# Nanobody edits against a Burkholderiales transcriptional regulator

The target is a transcriptional regulator from Burkholderiales, possibly a single domain of it.

Target sequence: MAKPHDLHLFDWNKMIDSFHKESDRGAAVLVGGFVENYLGVYLQSLVVDLKVAEDLFQAVGPLSSFNQRIAVARAFGFISKGDYDDLNLIRRIRNHFAHHPLEASFSASPVAQLATRLSEQKTASESHLNSLEERNKLAYLYSCAQLCGRLHLRMEKREKAAEETRR

Starting nanobody, numbered sequentially along the chain: QVQLVESGGGLVQAGGSLRLSCGASGTDFYFVVMGWYRQASGKQRELVASIVGPDDTYYADSVKGRFTISRDNAKNTVYLQMNSLKPEDTAVYYCKAIAIVGLRLEKYWGQGTQVTVSS

Folding the sequences together gives this model.
Amino acid sequence: MAKPHDLHLFDWNKMIDSFHKESDRGAAVLVGGFVENYLGVYLQSLVVDLKVAEDLFQAVGPLSSFNQRIAVARAFGFISKGDYDDLNLIRRIRNHFAHHPLEASFSASPVAQLATRLSEQKTASESHLNSLEERNKLAYLYSCAQLCGRLHLRMEKREKAAEETRR
Amino acid sequence: QVQLVESGGGLVQAGGSLRLSCGASGTDFYFVVMGWYRQASGKQRELVASIVGPDDTYYADSVKGRFTISRDNAKNTVYLQMNSLKPEDTAVYYCKAIAIVGLRLEKYWGQGTQVTVSS
Repeated sequence: MAKPHDLHLFDWNKMIDSFHKESDRGAAVLVGGFVENYLGVYLQSLVVDLKVAEDLFQAVGPLSSFNQRIAVARAFGFISKGDYDDLNLIRRIRNHFAHHPLEASFSASPVAQLATRLSEQKTASESHLNSLEERNKLAYLYSCAQLCGRLHLRMEKREKAAEETRR
Repeated sequence: QVQLVESGGGLVQAGGSLRLSCGASGTDFYFVVMGWYRQASGKQRELVASIVGPDDTYYADSVKGRFTISRDNAKNTVYLQMNSLKPEDTAVYYCKAIAIVGLRLEKYWGQGTQVTVSS
């Protein structure tokens, strides 16, 4: 991650452009990885010493993994309980596809059961889609995008508050 | 293709209220972030309010407590309720959306609606 603070929401498109459309593994692994990285950007926006913060995210640092980022963000109240639940579902789905690249699917256990719990499952189920696989993939995609949108908005709130304090 | 159309602007006396609406048309899109910006004559466009999902909102300090952003997913519409209007709220108000279209994020702006607050 060359620019933690500069990872913009629209880097989403760079990620999408790097894989073939409609690949379930591509969606699960790369989109989930984007969320992991964006959560890292969010956590870095909360620090006061950027040089020290880099050490936290290094390979053996306390914020080097998705699980660690989620835990710390929730423990300190930087994300809501709903965010925490969605992030853990996203992490588990992404990890399953990463470890089972030939047999994992959005319509099979355990991914299907995890996807039914995602916050955007209702929105995906209201679309005119014909299959469970398509609905669960959309639920995952929409939950990831909404989560990144929420993190983006919270960073904007903090930046505006900090600017007003420094005036 | 998504199109955003603002409505509800107009002339109002200080202390009055207006409700802006931004309707979206098109197919196969999913809104991620929606917001209102404004641009007063001779000034830079500024963010007024944003909403992600039902509960995550942001308001500029100059409008906090007076303006409320909301959305109606069934109508693909975002609203800005503006109360206790002041002459300094006079501006062209623009709706902005960030949406997933296909798998990509796309940015859309409305054409703007004039709000004029007289003293």

Every structure and effect here is a computed prediction, and no binding measurements are involved.

## CDR2 and the other binding loops

Step 1. If S50G goes into the starting binder, is the modelled complex more or less stable?

Result: More stable. Position 50, in CDR2, only grazes target L153 as either serine or glycine, so its own contacts do not explain the gain. Elsewhere, binder I100 now reaches target Y142. This design becomes the template, the best so far and the base for further edits.

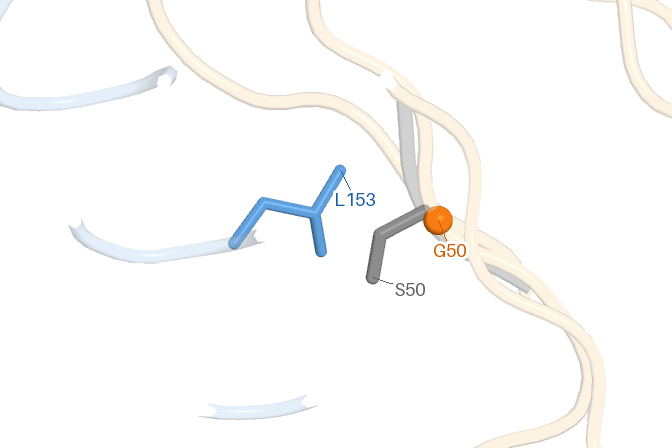
S50G beside target L153, with the old side chain gray, the new one orange and target residues blue. Throughout, dashed lines are the polar contacts of just the one model drawn; only those that persist from model to model count as bonds in the text.

Step 2. In what direction, if any, do Y30E, I51V and L103I move predicted binding?

Result: Sharply downward, so the template stays. In CDR1, Y30 hydrogen-bonds to target E120 and Q146. Glutamate loses those bonds and brings a negative charge near E120, a plausible cause, though the edits are not separated. Binder V51 remains marginal, while I103 in CDR3 trades target K21 for L141.

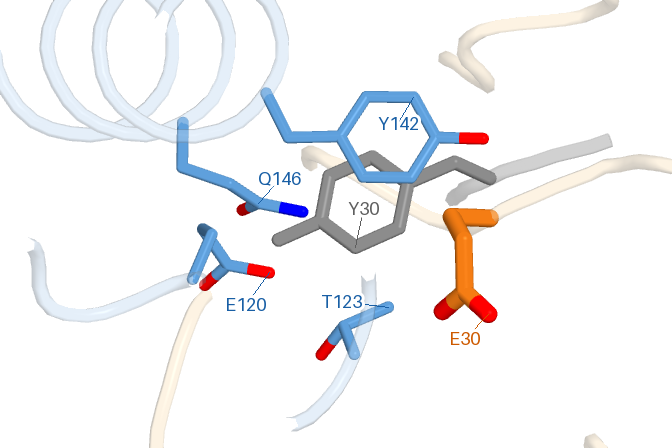
Y30E with target E120, T123, Y142 and Q146.

Step 3. Is predicted binding lower or higher after T57D?

Result: Lower, and the edit is dropped. The backbone of T57 hydrogen-bonds to target K157, whereas D57 has no lasting contact. Its neighbors D56 and Y58 also stop resting against target R150 and L153, respectively. Aspartate may unsettle this stretch of CDR2, despite the positive target residues nearby.

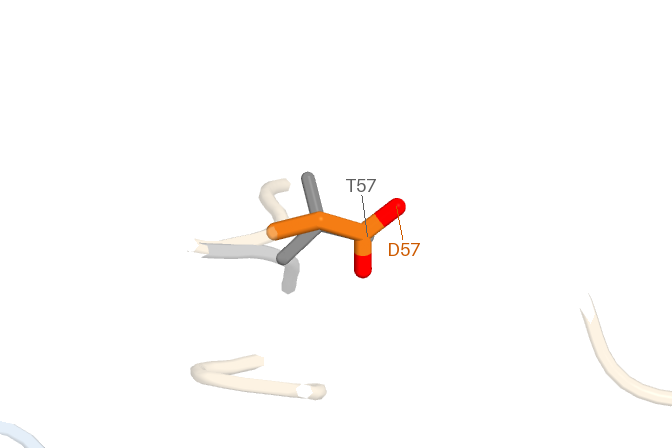
T57D, with the old binder overlaid on the new pose and no target residue near enough to draw.

Step 4. How do G50S, Y58L and L103F change the modelled interaction?

Result: They strengthen it, and all enter the template. Binder L103 touches target I16 and K21; the broader phenylalanine adds A27, K137 and L141 while keeping the backbone hydrogen bond to W12. Better nonpolar coverage may help, but credit cannot be divided. In CDR2, L58 keeps target L153 and K157 and releases K160, and the restored S50 remains peripheral.

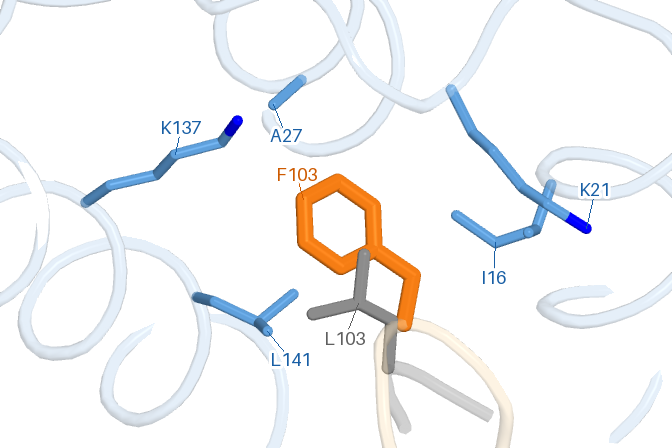
L103F among target I16, K21, A27, K137 and L141.

## CDR1 and binder positions 58, 103 and 105

Step 5. With D28N and F31L in the binder, is the complex predicted to be more or less stable?

Result: More stable, and both edits join the template. These CDR1 positions lie at the margin: N28 loses the aspartate's faint contact with target H128, and L31 brushes Q146 much as phenylalanine does. A few contacts disappear elsewhere, so the contacts leave this gain unexplained.

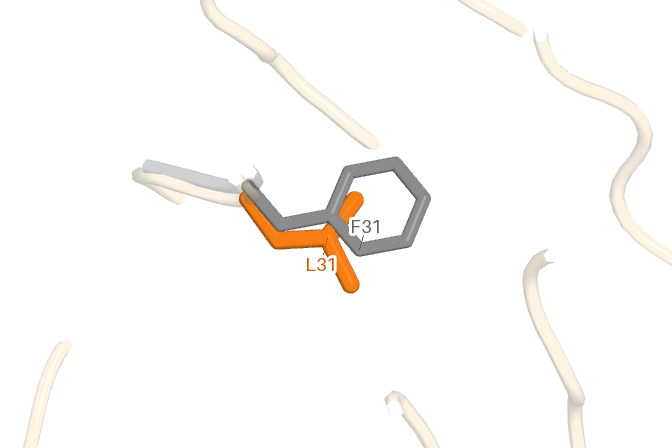
F31L, with no target residue close enough to show.

Step 6. Which way, if either, do L58W and L105I shift predicted binding?

Result: Far downward, and neither is kept. In the current template, L58 lies against target L153, E156, K157 and K160. Tryptophan holds only the lysines, perhaps because its large ring fits poorly along this helix. Binder I105 keeps leucine's contacts with target L9, F10, W12 and N13, although a cost from its different shape cannot be excluded.

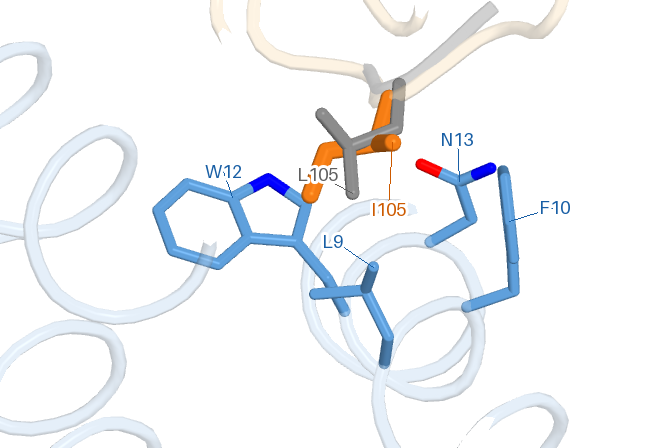
L105I against target L9, F10, W12 and N13.

Step 7. Is modelled binding lower or higher after L31D and L58I?

Result: Much lower; the template is unchanged. Binder D31 gains a backbone hydrogen bond to target Q146 as binder V52 loses its own. I58 retains target L153 and K157 but misses E156 and K160. Isoleucine branches closer to the backbone than leucine, which may limit its reach.

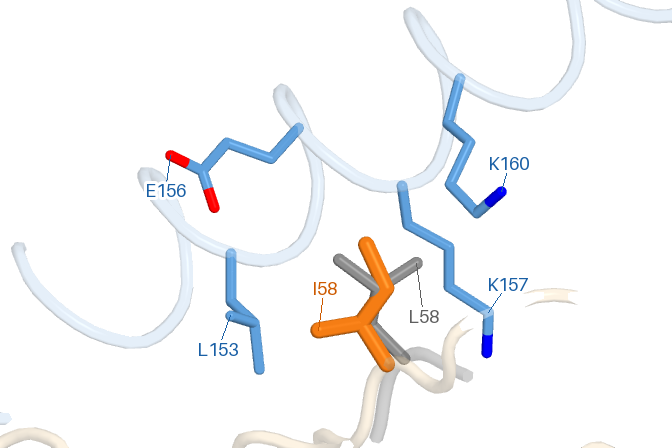
L58I with target L153, E156, K157 and K160.

Step 8. What do L31D and F103Y do to the predicted interaction?

Result: They likely leave it unchanged, and the template stays. Y103 preserves phenylalanine's contacts and adds target L138, so this site seems to accept either ring. Binder D31 again takes over the bond to target Q146. Its apparent harmlessness here points to L58I as the trouble in step 7, unless tyrosine is masking a cost.

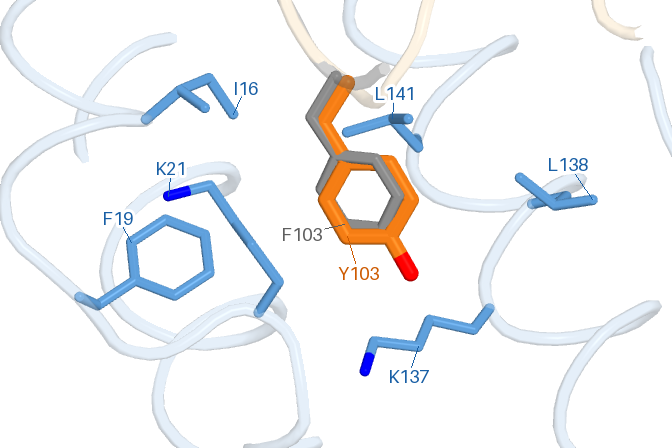
F103Y amid target I16, F19, K21, K137, L138 and L141.

## CDR3 and the target's N-terminal helix

Step 9. If L31Y, V32M and L105F go in, does the modelled complex gain or lose stability?

Result: It loses a great deal, and the edits are discarded. Binder Y31 reaches target T123, Y142 and Q146, and F105 adds A145. However, M32 gives up valine's contact with A145, the binder settles into a different position, and its Y30 loses the hydrogen bond to target E120. The added bulk may displace a good fit.

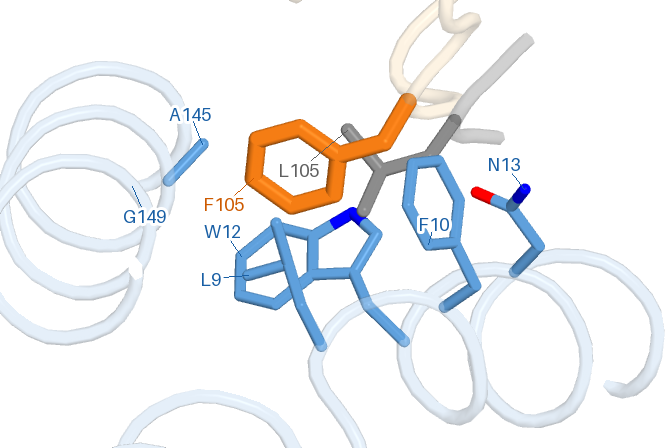
L105F with target L9, F10, W12, N13, A145 and G149.

Step 10. In what direction, if any, do V32I and R104L move computed binding?

Result: Downward, so the template holds. Binder I32 still touches target A145. R104 forms a salt bridge with target D17 and lies along N13 and I16, whereas the shorter, uncharged leucine reaches only N13. Losing the charge pair is the likelier cause, though it is not tested alone.

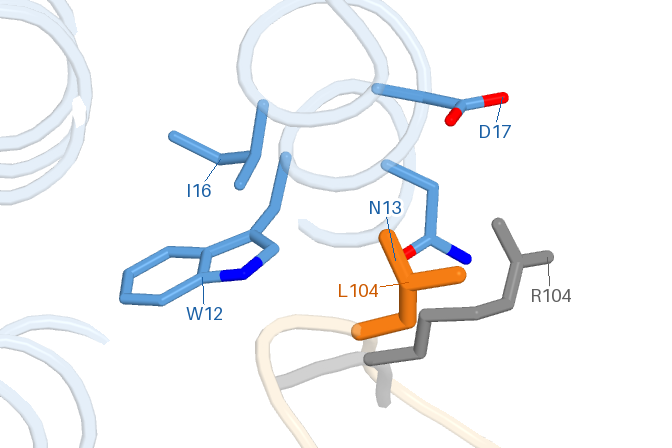
R104L near target W12, N13, I16 and D17.

Step 11. Is predicted binding lower or higher after T57Q, I100H and R104K?

Result: Far lower, and none is carried forward. Binder Q57 keeps the backbone bond to target K157, K104 keeps the salt bridge to D17, and H100 adds Y142 to isoleucine's W12 and A145. These contacts do not explain the drop. One possibility is that polar histidine suits those largely nonpolar surroundings poorly.

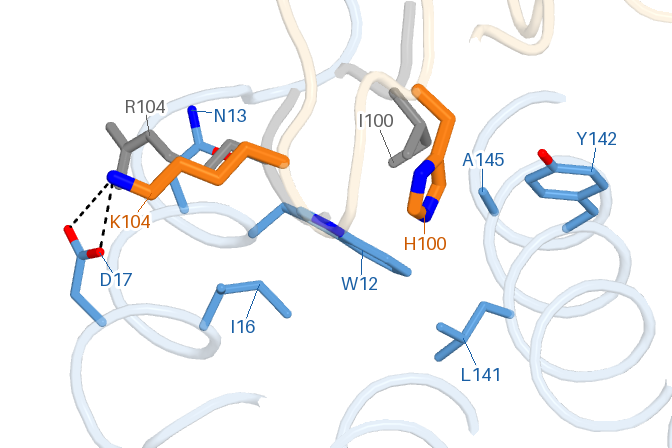
R104K and I100H with target W12, N13, I16, D17, L141, Y142 and A145.

Step 12. How do S50L, I98L and K107F alter the modelled interaction?

Result: They weaken it greatly and are set aside. In CDR3, I98 and K107 both rest against target F10. Their replacements leave it, L98 for target G149 and F107 for L9 and H152. Binder L50 now presses against target L153, and the nanobody moves on the target. The new hydrophobic contacts apparently cannot replace the original arrangement.

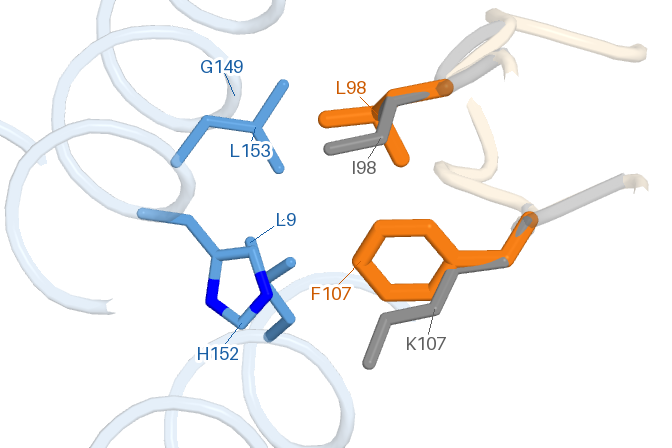
K107F and I98L with target L9, G149, H152 and L153, the old binder overlaid on the new pose.

Step 13. With L105K alone, is the complex expected to be more or less stable?

Result: Much less stable; the template keeps leucine. L105 nestles against target L9, F10 and W12. Lysine retains W12 and the backbone bond to N13 but loses L9 and F10, and binder I98 and K107 also let go of F10. A charged group probably disrupts this hydrophobic cluster.

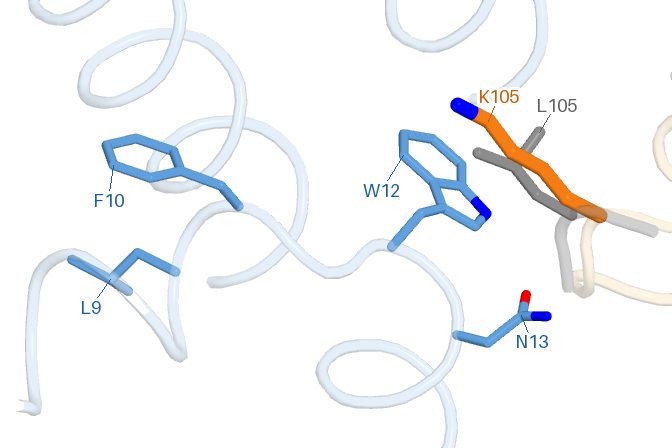
L105K beside target L9, F10, W12 and N13.

## The patches around binder positions 30 and 58

Step 14. Which way, if either, do F29Q, Y30W and V32T take predicted binding?

Result: Steeply downward, leaving the template as it is. Binder W30 still touches target T123 and Y142 but lacks tyrosine's hydrogen bonds to E120 and Q146. T32 exchanges nonpolar contact with target A145 for a hydrogen bond to Q146, and Q29 loses a glancing contact with Y142. Any of these could contribute.

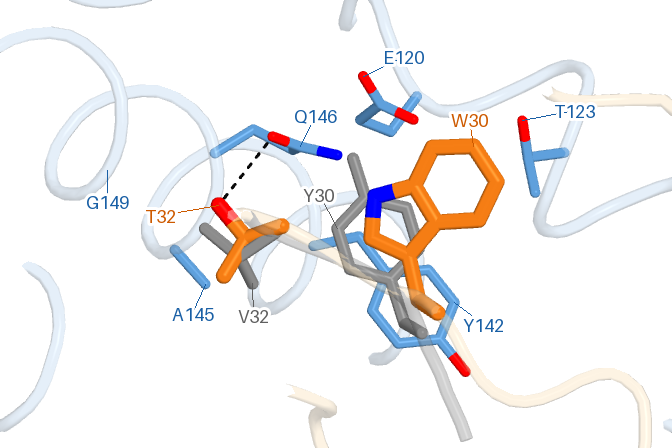
Y30W and V32T with target E120, T123, Y142, A145, Q146 and G149.

Step 15. Is computed binding lower or higher after Y30N?

Result: Neither; it is essentially the same, and the template keeps tyrosine. Asparagine covers less surface and no longer reaches target T123, yet it still hydrogen-bonds to E120 and Q146. This suggests those bonds matter more than the ring, consistent with steps 2 and 14.

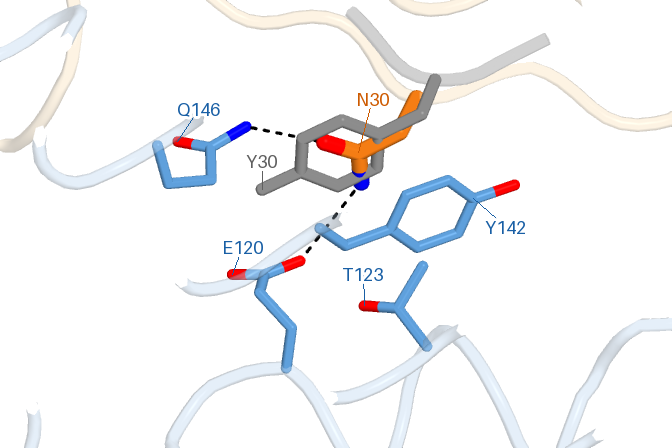
Y30N with target E120, T123, Y142 and Q146.

Step 16. How does L58F change the predicted interaction?

Result: It weakens it, so leucine stays. Phenylalanine keeps target L153, K157 and K160 but loses E156. As with tryptophan in step 6, a rigid ring seems to follow this helix surface less well than leucine.

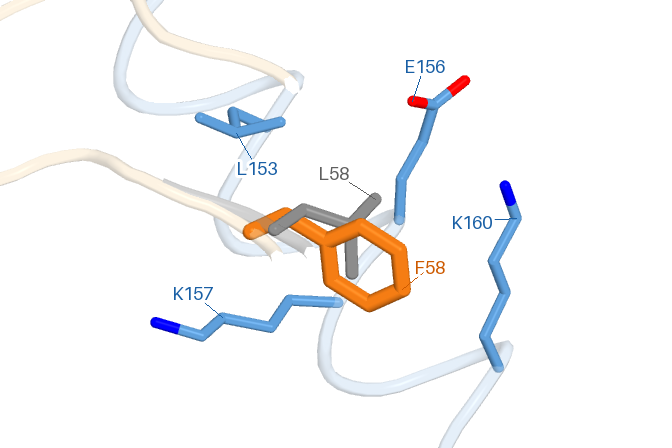
L58F against target L153, E156, K157 and K160.

Step 17. If Y30F, L58Y and F103L go into the binder, is the modelled complex more or less stable?

Result: Less stable, and the template stands. Binder F30 keeps a ring against the target but has no hydroxyl to bond with E120 and Q146. Y58 loses target L153 and E156, and L103 loses K21, K137 and L141. Each loss fits earlier steps, though their shares are unknown.

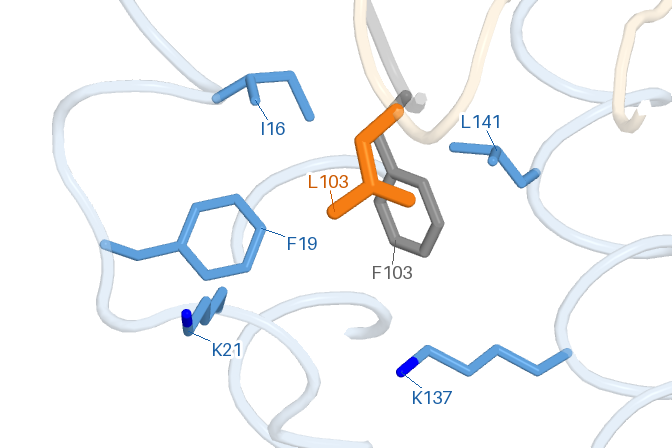
F103L with target I16, F19, K21, K137 and L141.

## What this target wants

The best design is the template from step 5, which differs from the start by D28N, F31L, Y58L and L103F. Its predicted binding is far better than the starting nanobody's, and its interface is modelled with confidence.

Final sequence: QVQLVESGGGLVQAGGSLRLSCGASGTNFYLVVMGWYRQASGKQRELVASIVGPDDTLYADSVKGRFTISRDNAKNTVYLQMNSLKPEDTAVYYCKAIAIVGFRLEKYWGQGTQVTVSS

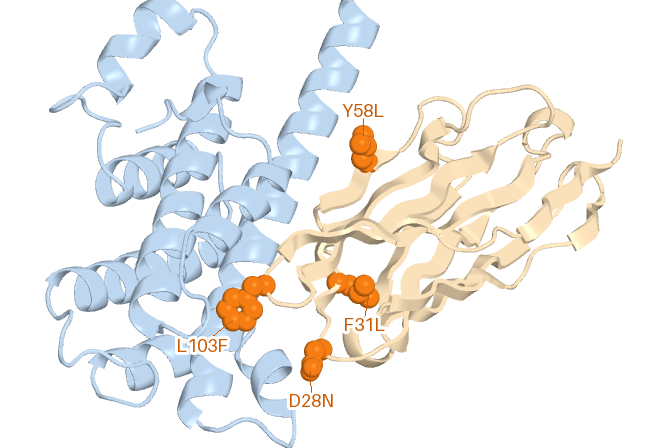
The whole final complex, with the target pale blue, the binder pale orange and side chains that differ from the start as orange spheres.

In CDR3, the predictions favor leucine at 105 against target L9, F10 and W12, with binder I98, I100 and K107 around it. They favor phenylalanine or tyrosine at 103, spanning target I16, K21, K137 and L141. Arginine at 104 pairs with target D17; lysine also makes that bridge, but appears only in a much poorer design.

In CDR1, they favor a hydrogen-bonding side chain at 30, tyrosine or asparagine, for target E120 and Q146, and a small nonpolar valine at 32 against A145. In CDR2, they favor leucine at 58 and threonine at 57, while binder V52 and D56 hold the same target helix through nonpolar contact and a salt bridge to R154.

The clearest things to avoid, each modelled alone, are lysine at 105, aspartate at 57 and phenylalanine at 58. Combined edits also argue against losing the hydrogen bonds at 30 or the charge at 104, and against added bulk that moves the binder out of place.